A lone tryptophan sits on a short strand of the target, a chromosome segregation ATPase from Streptomyces, at the edge of a site otherwise built mostly from helices. The sequence used here may be just one domain of the protein.

The target sequence is: MADNSPKRKAVQSEERPKWVPLREDQHSELSTLARELMLSRARKTERITENTVIRLAVDLVLRHPELLVGDTEDDLRTNMLGRFEQLLERERELLAGGAGEEPGESQ

The starting minibinder is: GRPLTPQEERDRRAQRIASMLVGVAAGYIGLEALRRAPPENRPRAARFARRALEIARRIIENAAAPADAPLVDLRANLRPDPSDWDRVLRDF

Folding the sequences together gives this model.
């Protein structure tokens, strides 16, 4: 079980790169996402790379250990897909209303 | 073409699990950007969120693809940074 992270002040290895093997299509999709995230920001004060996305994924898992439920790889995939679809359901109105913010209510 | 060793199978499984986590994170990043965007930026954030969700689905579904696809090593600094979410999403 993941602990509350009091701190894992990595010593010397915090700067040492790690090799993460990915399929070429997975790497391409991560690069595309990082580029689109970088371009979507109003200010480009910091580079957004595939590493940024991977670090956010680690932070997400540490805060949401329920994403890692399952005894087999298929269980994990099914549970993650289920969680992802629940997320889509809860945010559906935001996605559908991307152009539908009506100023009629104007507070 | 030959069978994988047990260690190679474990490495392949760990890689697939990591990819699925990255896919879920991509979806969360897209939706959080949409939630945080000020009204004038909401159309841009919505376009990004939809794109991020398409990428996330593809990553998660492709994680089960056969392992014979070519691999590339991503050189990564995986040091956690607690402010990454705020830093990445601040400028939308």
């Amino acid at each position: 079980m993941a602990d509350n992270s009091p701190k894992r002040k990595a010593v010397q290895s915090e700067e040492r790169p790690k090799w993460v093997p990915l399929r070429e299509d997975q790497h391409s999709e991560l690069s595309t996402l990082a580029r689109e995230l970088m371009l979507s920001r109003a200010r480009k004060t910091e580079r957004i790379t595939e590493n940024t996305v991977i670090r956010l994924a680690v932070d997400l898992v540490l805060r949401h250990p329920e994403l890692l439920v399952g005894d087999t790889e298929d269980d994990l995939r099914t549970n993650m897909l289920g969680r992802f679809e629940q997320l889509l359901e809860r945010e559906r109105e935001l996605l559908a209303g991307g152009a539908g913010e009506e100023p009629g209510e104007s507070q | 073409g030959r069978p994988l060793t047990p260690q190679e199978e474990r490495d392949r499984r760990a890689q697939r699990i990591a990819s699925m986590l990255v896919g879920v994170a991509a979806g969360y990043i897209g939706l959080e950007a949409l939630r945080r965007a000020p009204p004038e930026n909401r159309p841009r954030a919505a376009r990004f969120a939809r794109r991020a969700l398409e990428i996330a689905r593809r990553i998660i579904e492709n994680a089960a693809a056969p392992a014979d696809a070519p691999l590339v090593d991503l050189r990564a600094n995986l040091r956690p940074d607690p402010s990454d979410w705020d830093r990445v999403l601040r400028d939308f």

Every structure and every shift in binding described here comes from computation, and none has been checked by experiment. Each variant makes one mutation in the template, meaning the best binder so far.

## Phe92 to Tyr

What does changing Phe92 to Tyr do to the binder's predicted affinity? Nothing meaningful. The mutation adds a hydroxyl to the ring of the binder's last residue. Neither version can be placed reliably on the target, so there are no contacts to interpret.

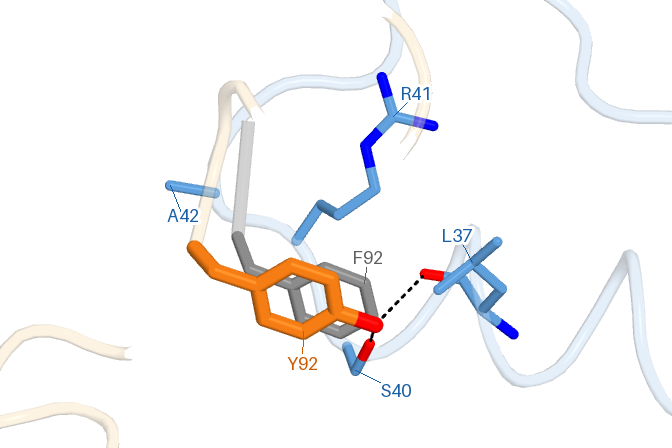
Phe92 to Tyr, with the old side chain in gray, the new one in orange, and target Leu37, Ser40, Arg41 and Ala42 in blue. In every panel, a dashed line is a polar contact in that particular model; the text goes by what most predictions agree on, which may be fewer bonds.

## Asn77 to Gly

Does Asn77 to Gly leave predicted binding as it was? Yes, essentially untouched. Glycine removes a polar side chain and gives this binder loop more freedom, but how the binder sits on the target remains uncertain.

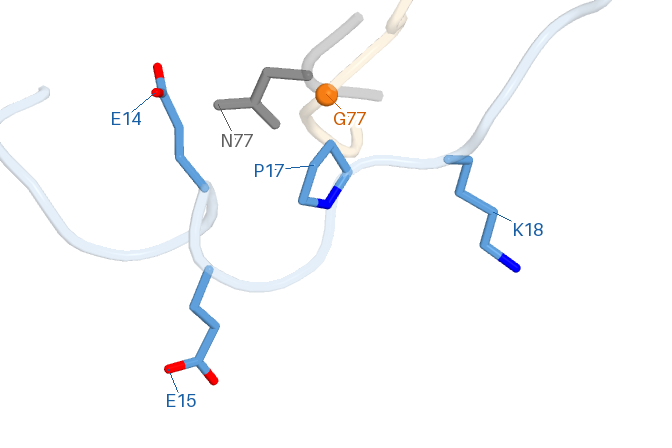
Asn77 to Gly, shown with target Glu14, Glu15, Pro17 and Lys18.

## Phe48 to Ile

Does Phe48 to Ile make a better binder, a worse one or an equivalent? An equivalent, by prediction. One hydrophobic side chain replaces another in the binder's second helix. With neither design settling into a trustworthy position, the tie says little about what this spot prefers, and the starting design remains the template.

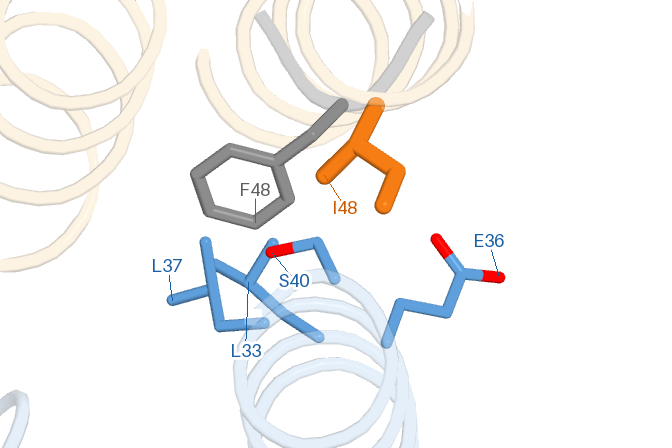
Phe48 to Ile, shown with target Leu33, Glu36, Leu37 and Ser40.

## Leu71 to Val

Is Leu71 to Val likely to strengthen binding? Yes, the prediction improves, and this variant becomes the template. The binder now has a credible position on the target, with Val71 in its strand resting against target Leu22. Valine branches close to the backbone and favors an extended conformation, so it may help the binder's strand line up with the target's.

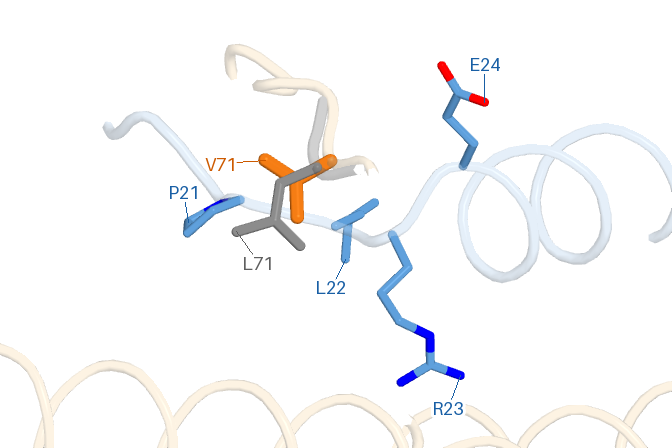
Leu71 to Val, shown with target Pro21, Leu22, Arg23 and Glu24.

## Pro70 to Glu

What does Pro70 to Glu do to affinity? Computed affinity holds steady, so proline stays. In the loop just before the binder's strand, Pro70 makes a backbone hydrogen bond with target Glu24. Glutamate loses that bond and only grazes target Leu22, Arg23 and Glu24. Elsewhere, the backbone of binder Gln15 gains a hydrogen bond to target Gln26, which may offset the loss.

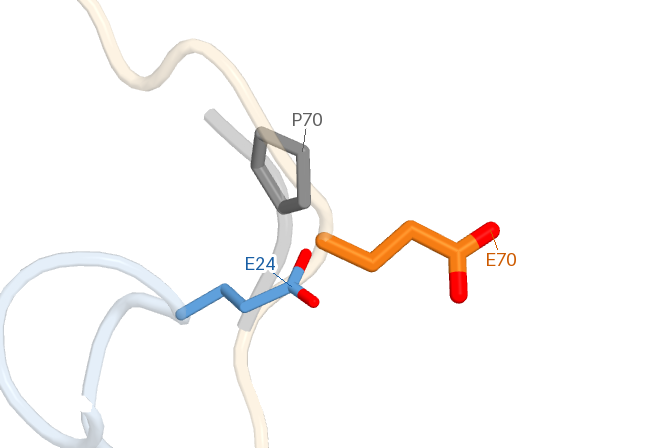
Pro70 to Glu, shown with target Glu24.

## Arg16 to Ala

Does Arg16 to Ala leave binding intact? Yes, the prediction hardly moves, and the template is unchanged. Arg16, in the binder's first helix, forms a salt bridge with target Glu73, whereas alanine merely touches it. Other contacts shuffle: binder Leu31 and Leu53 reach target Leu95, while binder Ile55 leaves target Glu29. Either the salt bridge is worth little or the rearrangement makes up for it.

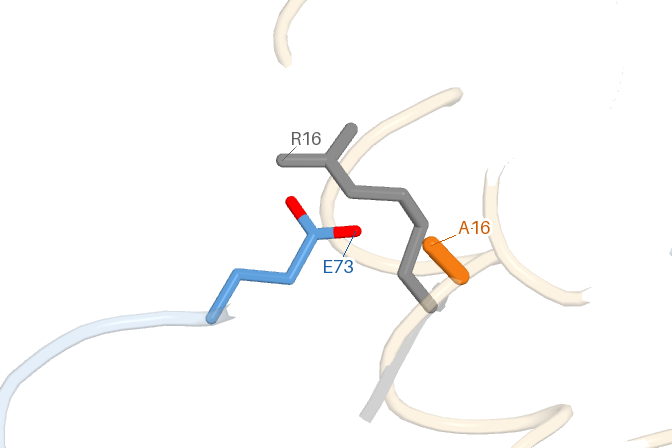
Arg16 to Ala, shown with target Glu73.

## Ala26 to Met

Is the binder better, worse or the same with Ala26 to Met? It is predicted to be worse, and alanine stays. The methyl group of Ala26, in the first helix, fits against target Leu33. With methionine there, the binder no longer has a dependable placement. The likely reason is that the helices approach too closely to admit a long side chain.

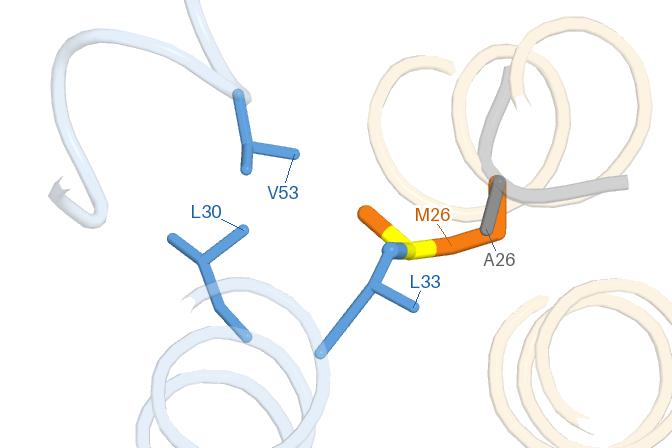
Ala26 to Met, shown with target Leu30, Leu33 and Val53.

## Ile59 to Met

Should Ile59 to Met be expected to strengthen binding? Yes, and the mutation joins the template. Both side chains lie against target Glu29 from the binder's second helix, and the new contact is a distant one, between binder Val88 and target Ile48. Flexible, unbranched methionine may let the binder settle more comfortably, but the local contacts do not explain the gain.

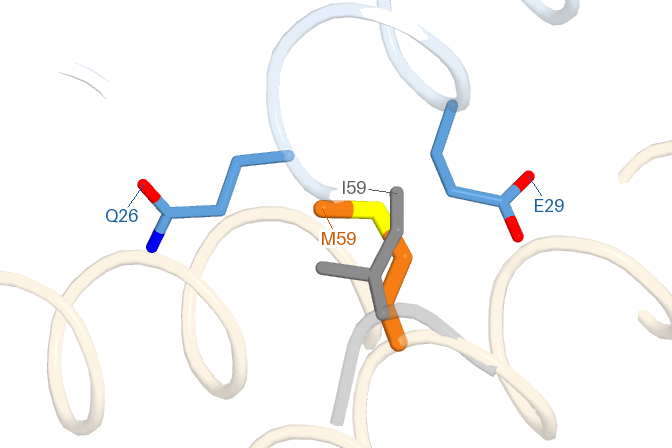
Ile59 to Met, shown with target Gln26 and Glu29.

## Asp73 to Phe

How does Asp73 to Phe affect predicted affinity? It makes no meaningful difference, and the template keeps aspartate. Asp73, in the binder's strand, touches the target's lone tryptophan, Trp19. Phenylalanine keeps that contact and extends to target Pro21, while binder Arg50 gains a hydrogen bond to the backbone of target Leu95. An aromatic ring looks well suited to these neighbors, yet the extra contact brings no clear advantage in this variant.

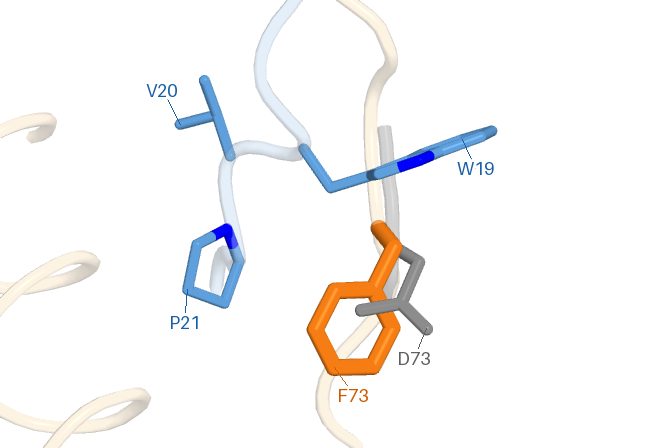
Asp73 to Phe, shown with target Trp19, Val20 and Pro21.

## Met59 to Arg

Does binding hold up under Met59 to Arg? No, predicted binding is severely impaired, and methionine stays. Where methionine simply rests on target Glu29, arginine forms salt bridges with target Asp25 and Glu29 and a hydrogen bond to the Asp25 backbone.

It also brings its positive charge close to target Arg23, and binder Pro70 loses its packing against target Glu24. Repulsion and the cost of stripping water from a charged group may outweigh the new bonds. A salt bridge has to be judged along with the other charges around it.

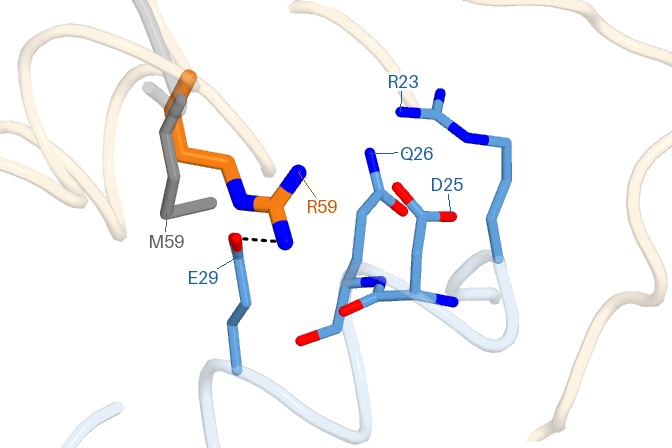
Met59 to Arg, shown with target Arg23, Asp25, Gln26 and Glu29.

## Asn77 to Pro

Better, worse or equivalent: where does Asn77 to Pro fall? It is computed to be far worse and is dropped. Just past the binder's strand, the backbone of Asn77 hydrogen bonds to target Asn51 and Arg55. Proline touches Arg55 but makes neither bond, and binder Val88 loses contact with target Ile48. Proline has no backbone NH and restricts the chain's angles, so it probably denies this loop the geometry those bonds need.

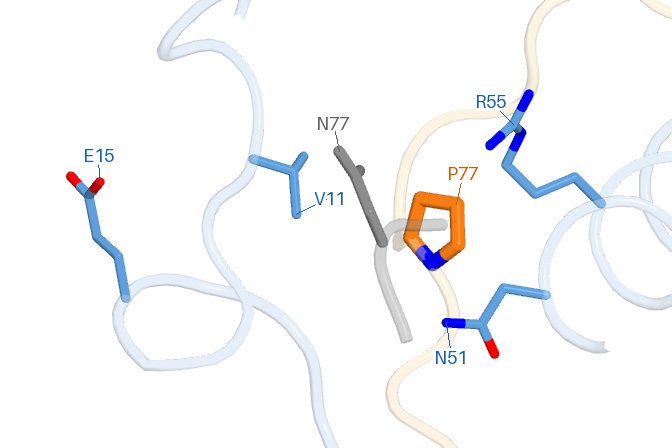
Asn77 to Pro, shown with target Val11, Glu15, Asn51 and Arg55.

## Phe48 to Gly

Is Phe48 to Gly likely to tighten binding? No, it is predicted to weaken it, so phenylalanine remains. In the current template, the ring covers target Leu33, Glu36, Leu37 and Ser40, while glycine only brushes Ser40. Glycine probably leaves this patch uncovered and may also loosen the binder's second helix. The earlier tie with isoleucine is a different case, since it retains hydrophobic bulk and involves a template with no settled position.

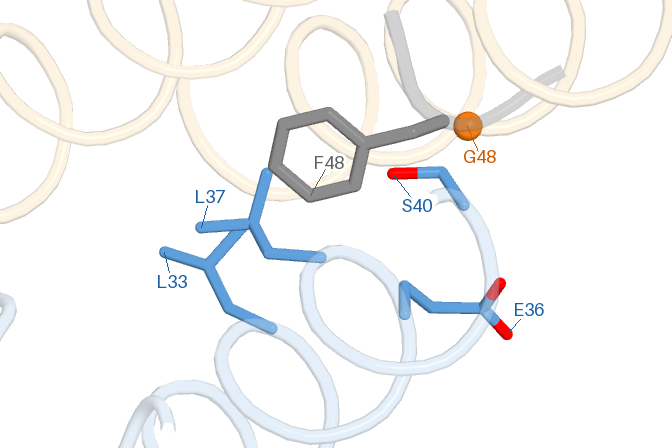
Phe48 to Gly, shown with target Leu33, Glu36, Leu37 and Ser40.

## Pro70 to Ile

Does Pro70 to Ile preserve binding? No, modelled binding falls sharply, and the variant is set aside. The backbone hydrogen bond from binder position 70 moves from target Glu24 to Leu22, and the one from binder Val72 moves from target Leu22 to Val20.

In other words, the paired strands slip by two residues. Because glutamate is tolerated here, losing proline cannot be the whole explanation. Isoleucine, hydrophobic and at home in strands, may encourage an alignment that suits the rest of the binder poorly.

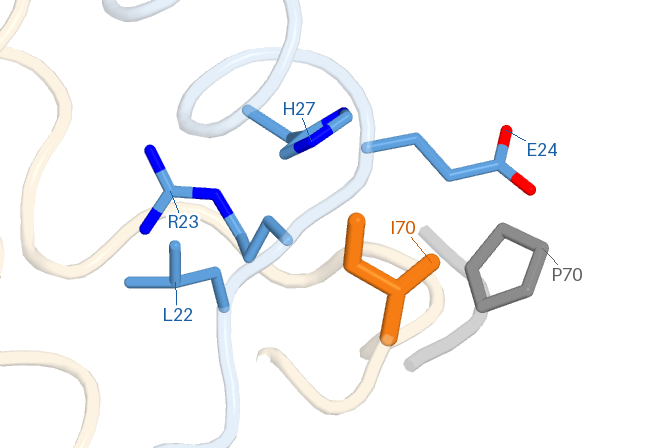
Pro70 to Ile, with the old binder laid onto the new pose, shown with target Leu22, Arg23, Glu24 and His27.

## Met20 to Lys

Does Met20 to Lys give a stronger, weaker or similar binder? A much weaker one, according to the prediction, so methionine is kept. From the first helix, Met20 nestles against target Arg77 and Met80, and lysine retains only the Met80 contact. The two side chains are similar in length, which points to charge as the likely problem: lysine puts a positive group near an arginine and a nonpolar surface.

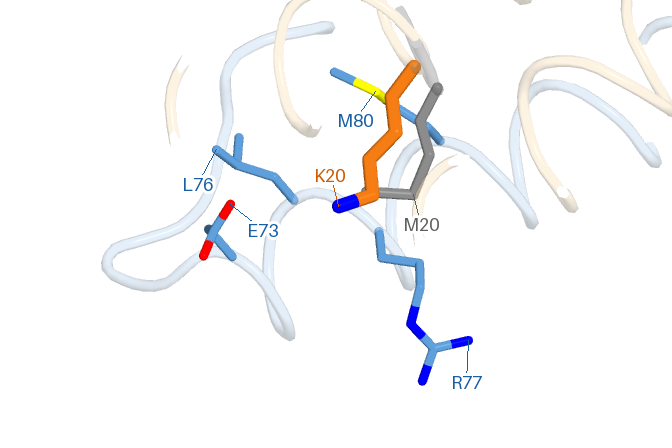
Met20 to Lys, shown with target Glu73, Leu76, Arg77 and Met80.

## Arg13 to Asn

What does Arg13 to Asn do to computed affinity? It lowers it, and arginine stays. Arg13, in the first helix, only skims target Glu73, and asparagine actually makes closer contact, so packing does not explain the loss. One possibility is that arginine's attraction to the glutamate helps even at a distance.

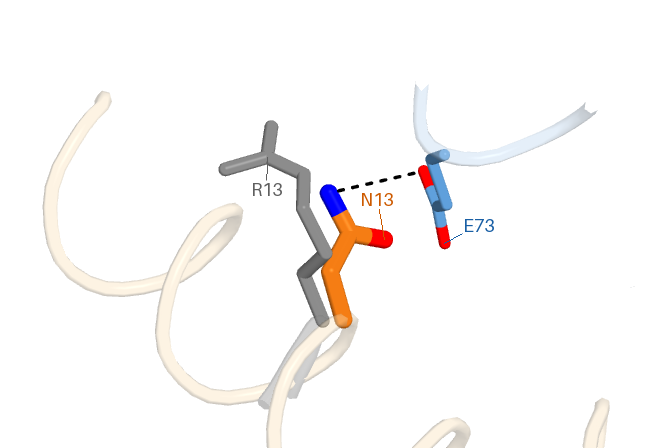
Arg13 to Asn, shown with target Glu73.

## Val24 to Leu

Does Val24 to Leu leave binding intact? Yes, and it is predicted to improve it, so leucine enters the template. Val24, in the first helix, meets target Leu67 and Met80. Leucine keeps both and also reaches target Phe84, although binder Ile17 loses touch with target Leu76. The extra carbon seems to fill this hydrophobic hollow more completely. Unlike nearby binder position 26, this spot appears to have room to spare.

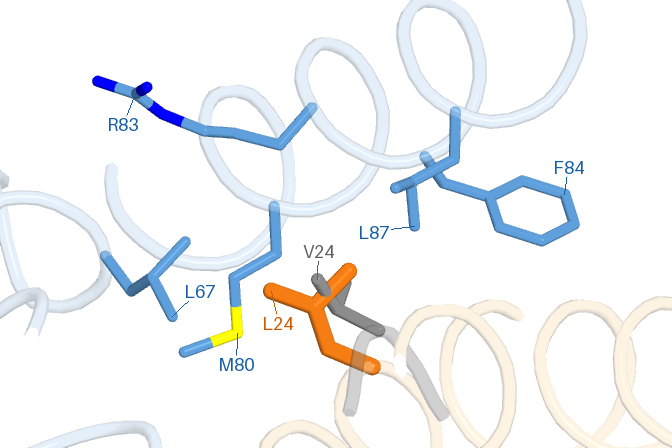
Val24 to Leu, shown with target Leu67, Met80, Arg83, Phe84 and Leu87.

## Asp84 to Leu

Is Asp84 to Leu an improvement, a setback or a tie? A predicted improvement, and it is carried forward. In the binder's third helix, Asp84 forms a salt bridge with target Arg55 but also sits near the negative charge of target Asp59. Leucine gives up the bridge and lies against target Thr52, Arg55 and Leu56. Relief from repulsion and added nonpolar contact probably both help, and binder Asp91 also engages target Thr45 more closely.

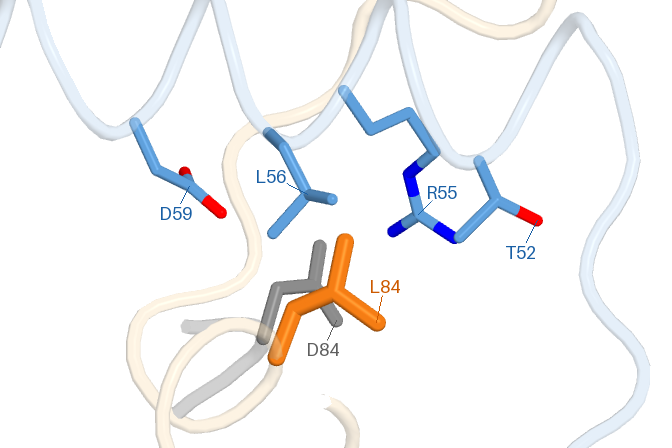
Asp84 to Leu, shown with target Thr52, Arg55, Leu56 and Asp59.

## Asp73 to Phe on the current template

With Leu24 and Leu84 now in the binder, is Asp73 to Phe likely to strengthen binding? Yes, this time predicted binding improves, and the mutation is kept. As before, the ring touches target Trp19 and Pro21, where aspartate reaches only Trp19.

The differences lie elsewhere. Binder Ala14, Gln15 and Ile17 gain contacts with target Pro21, Arg23 and Glu73, respectively, while others lapse, including binder Leu21 with target Met80. The first helix may seat differently in this template, which would explain how the same mutation earns a different result.

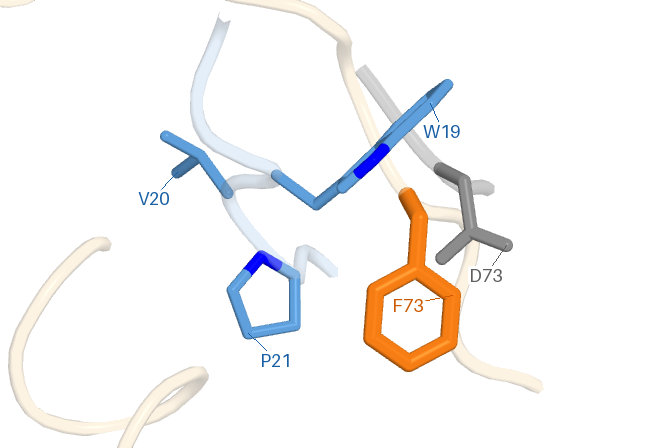
Asp73 to Phe in the updated template, shown with target Trp19, Val20 and Pro21.

## What the target wants

The best design combines Val24 to Leu, Ile59 to Met, Leu71 to Val, Asp73 to Phe and Asp84 to Leu. It is predicted to bind far better than the start, and its interface is modelled with confidence.

Its sequence is: GRPLTPQEERDRRAQRIASMLVGLAAGYIGLEALRRAPPENRPRAARFARRALEIARRMIENAAAPADAPVVFLRANLRPDPSLWDRVLRDF

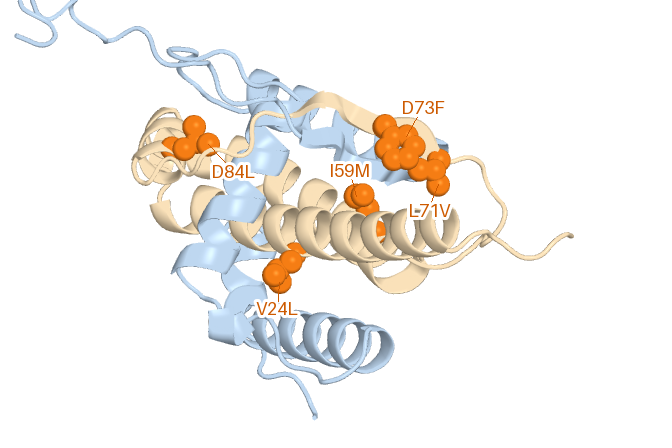
The whole final complex, with the target in pale blue, the binder in pale orange, and side chains that differ from the start as orange spheres.

Against the target's helices, the predictions favor nonpolar side chains sized to the available space. Binder Met20 and Leu24 cover the area around target Met80, small Ala26 and bulky Phe48 share target Leu33, Met59 lies along target Glu29, and Leu84 meets target Leu56. Along the target's strand, they favor a binder strand that pairs its backbone with target Lys18, Val20 and Leu22. That strand carries valine at 71 and, in the final context, phenylalanine at 73 against target Trp19 and Pro21.

Charge is favored selectively. Near target Glu73, arginine does better than asparagine at binder position 13, yet is dispensable at 16. The predictions argue against positive charge at binder positions 20 and 59, aspartate at 84, a long side chain at 26 and glycine at 48. They also disfavor mutations that disturb backbone hydrogen bonds with the target, as isoleucine at 70 and proline at 77 both do.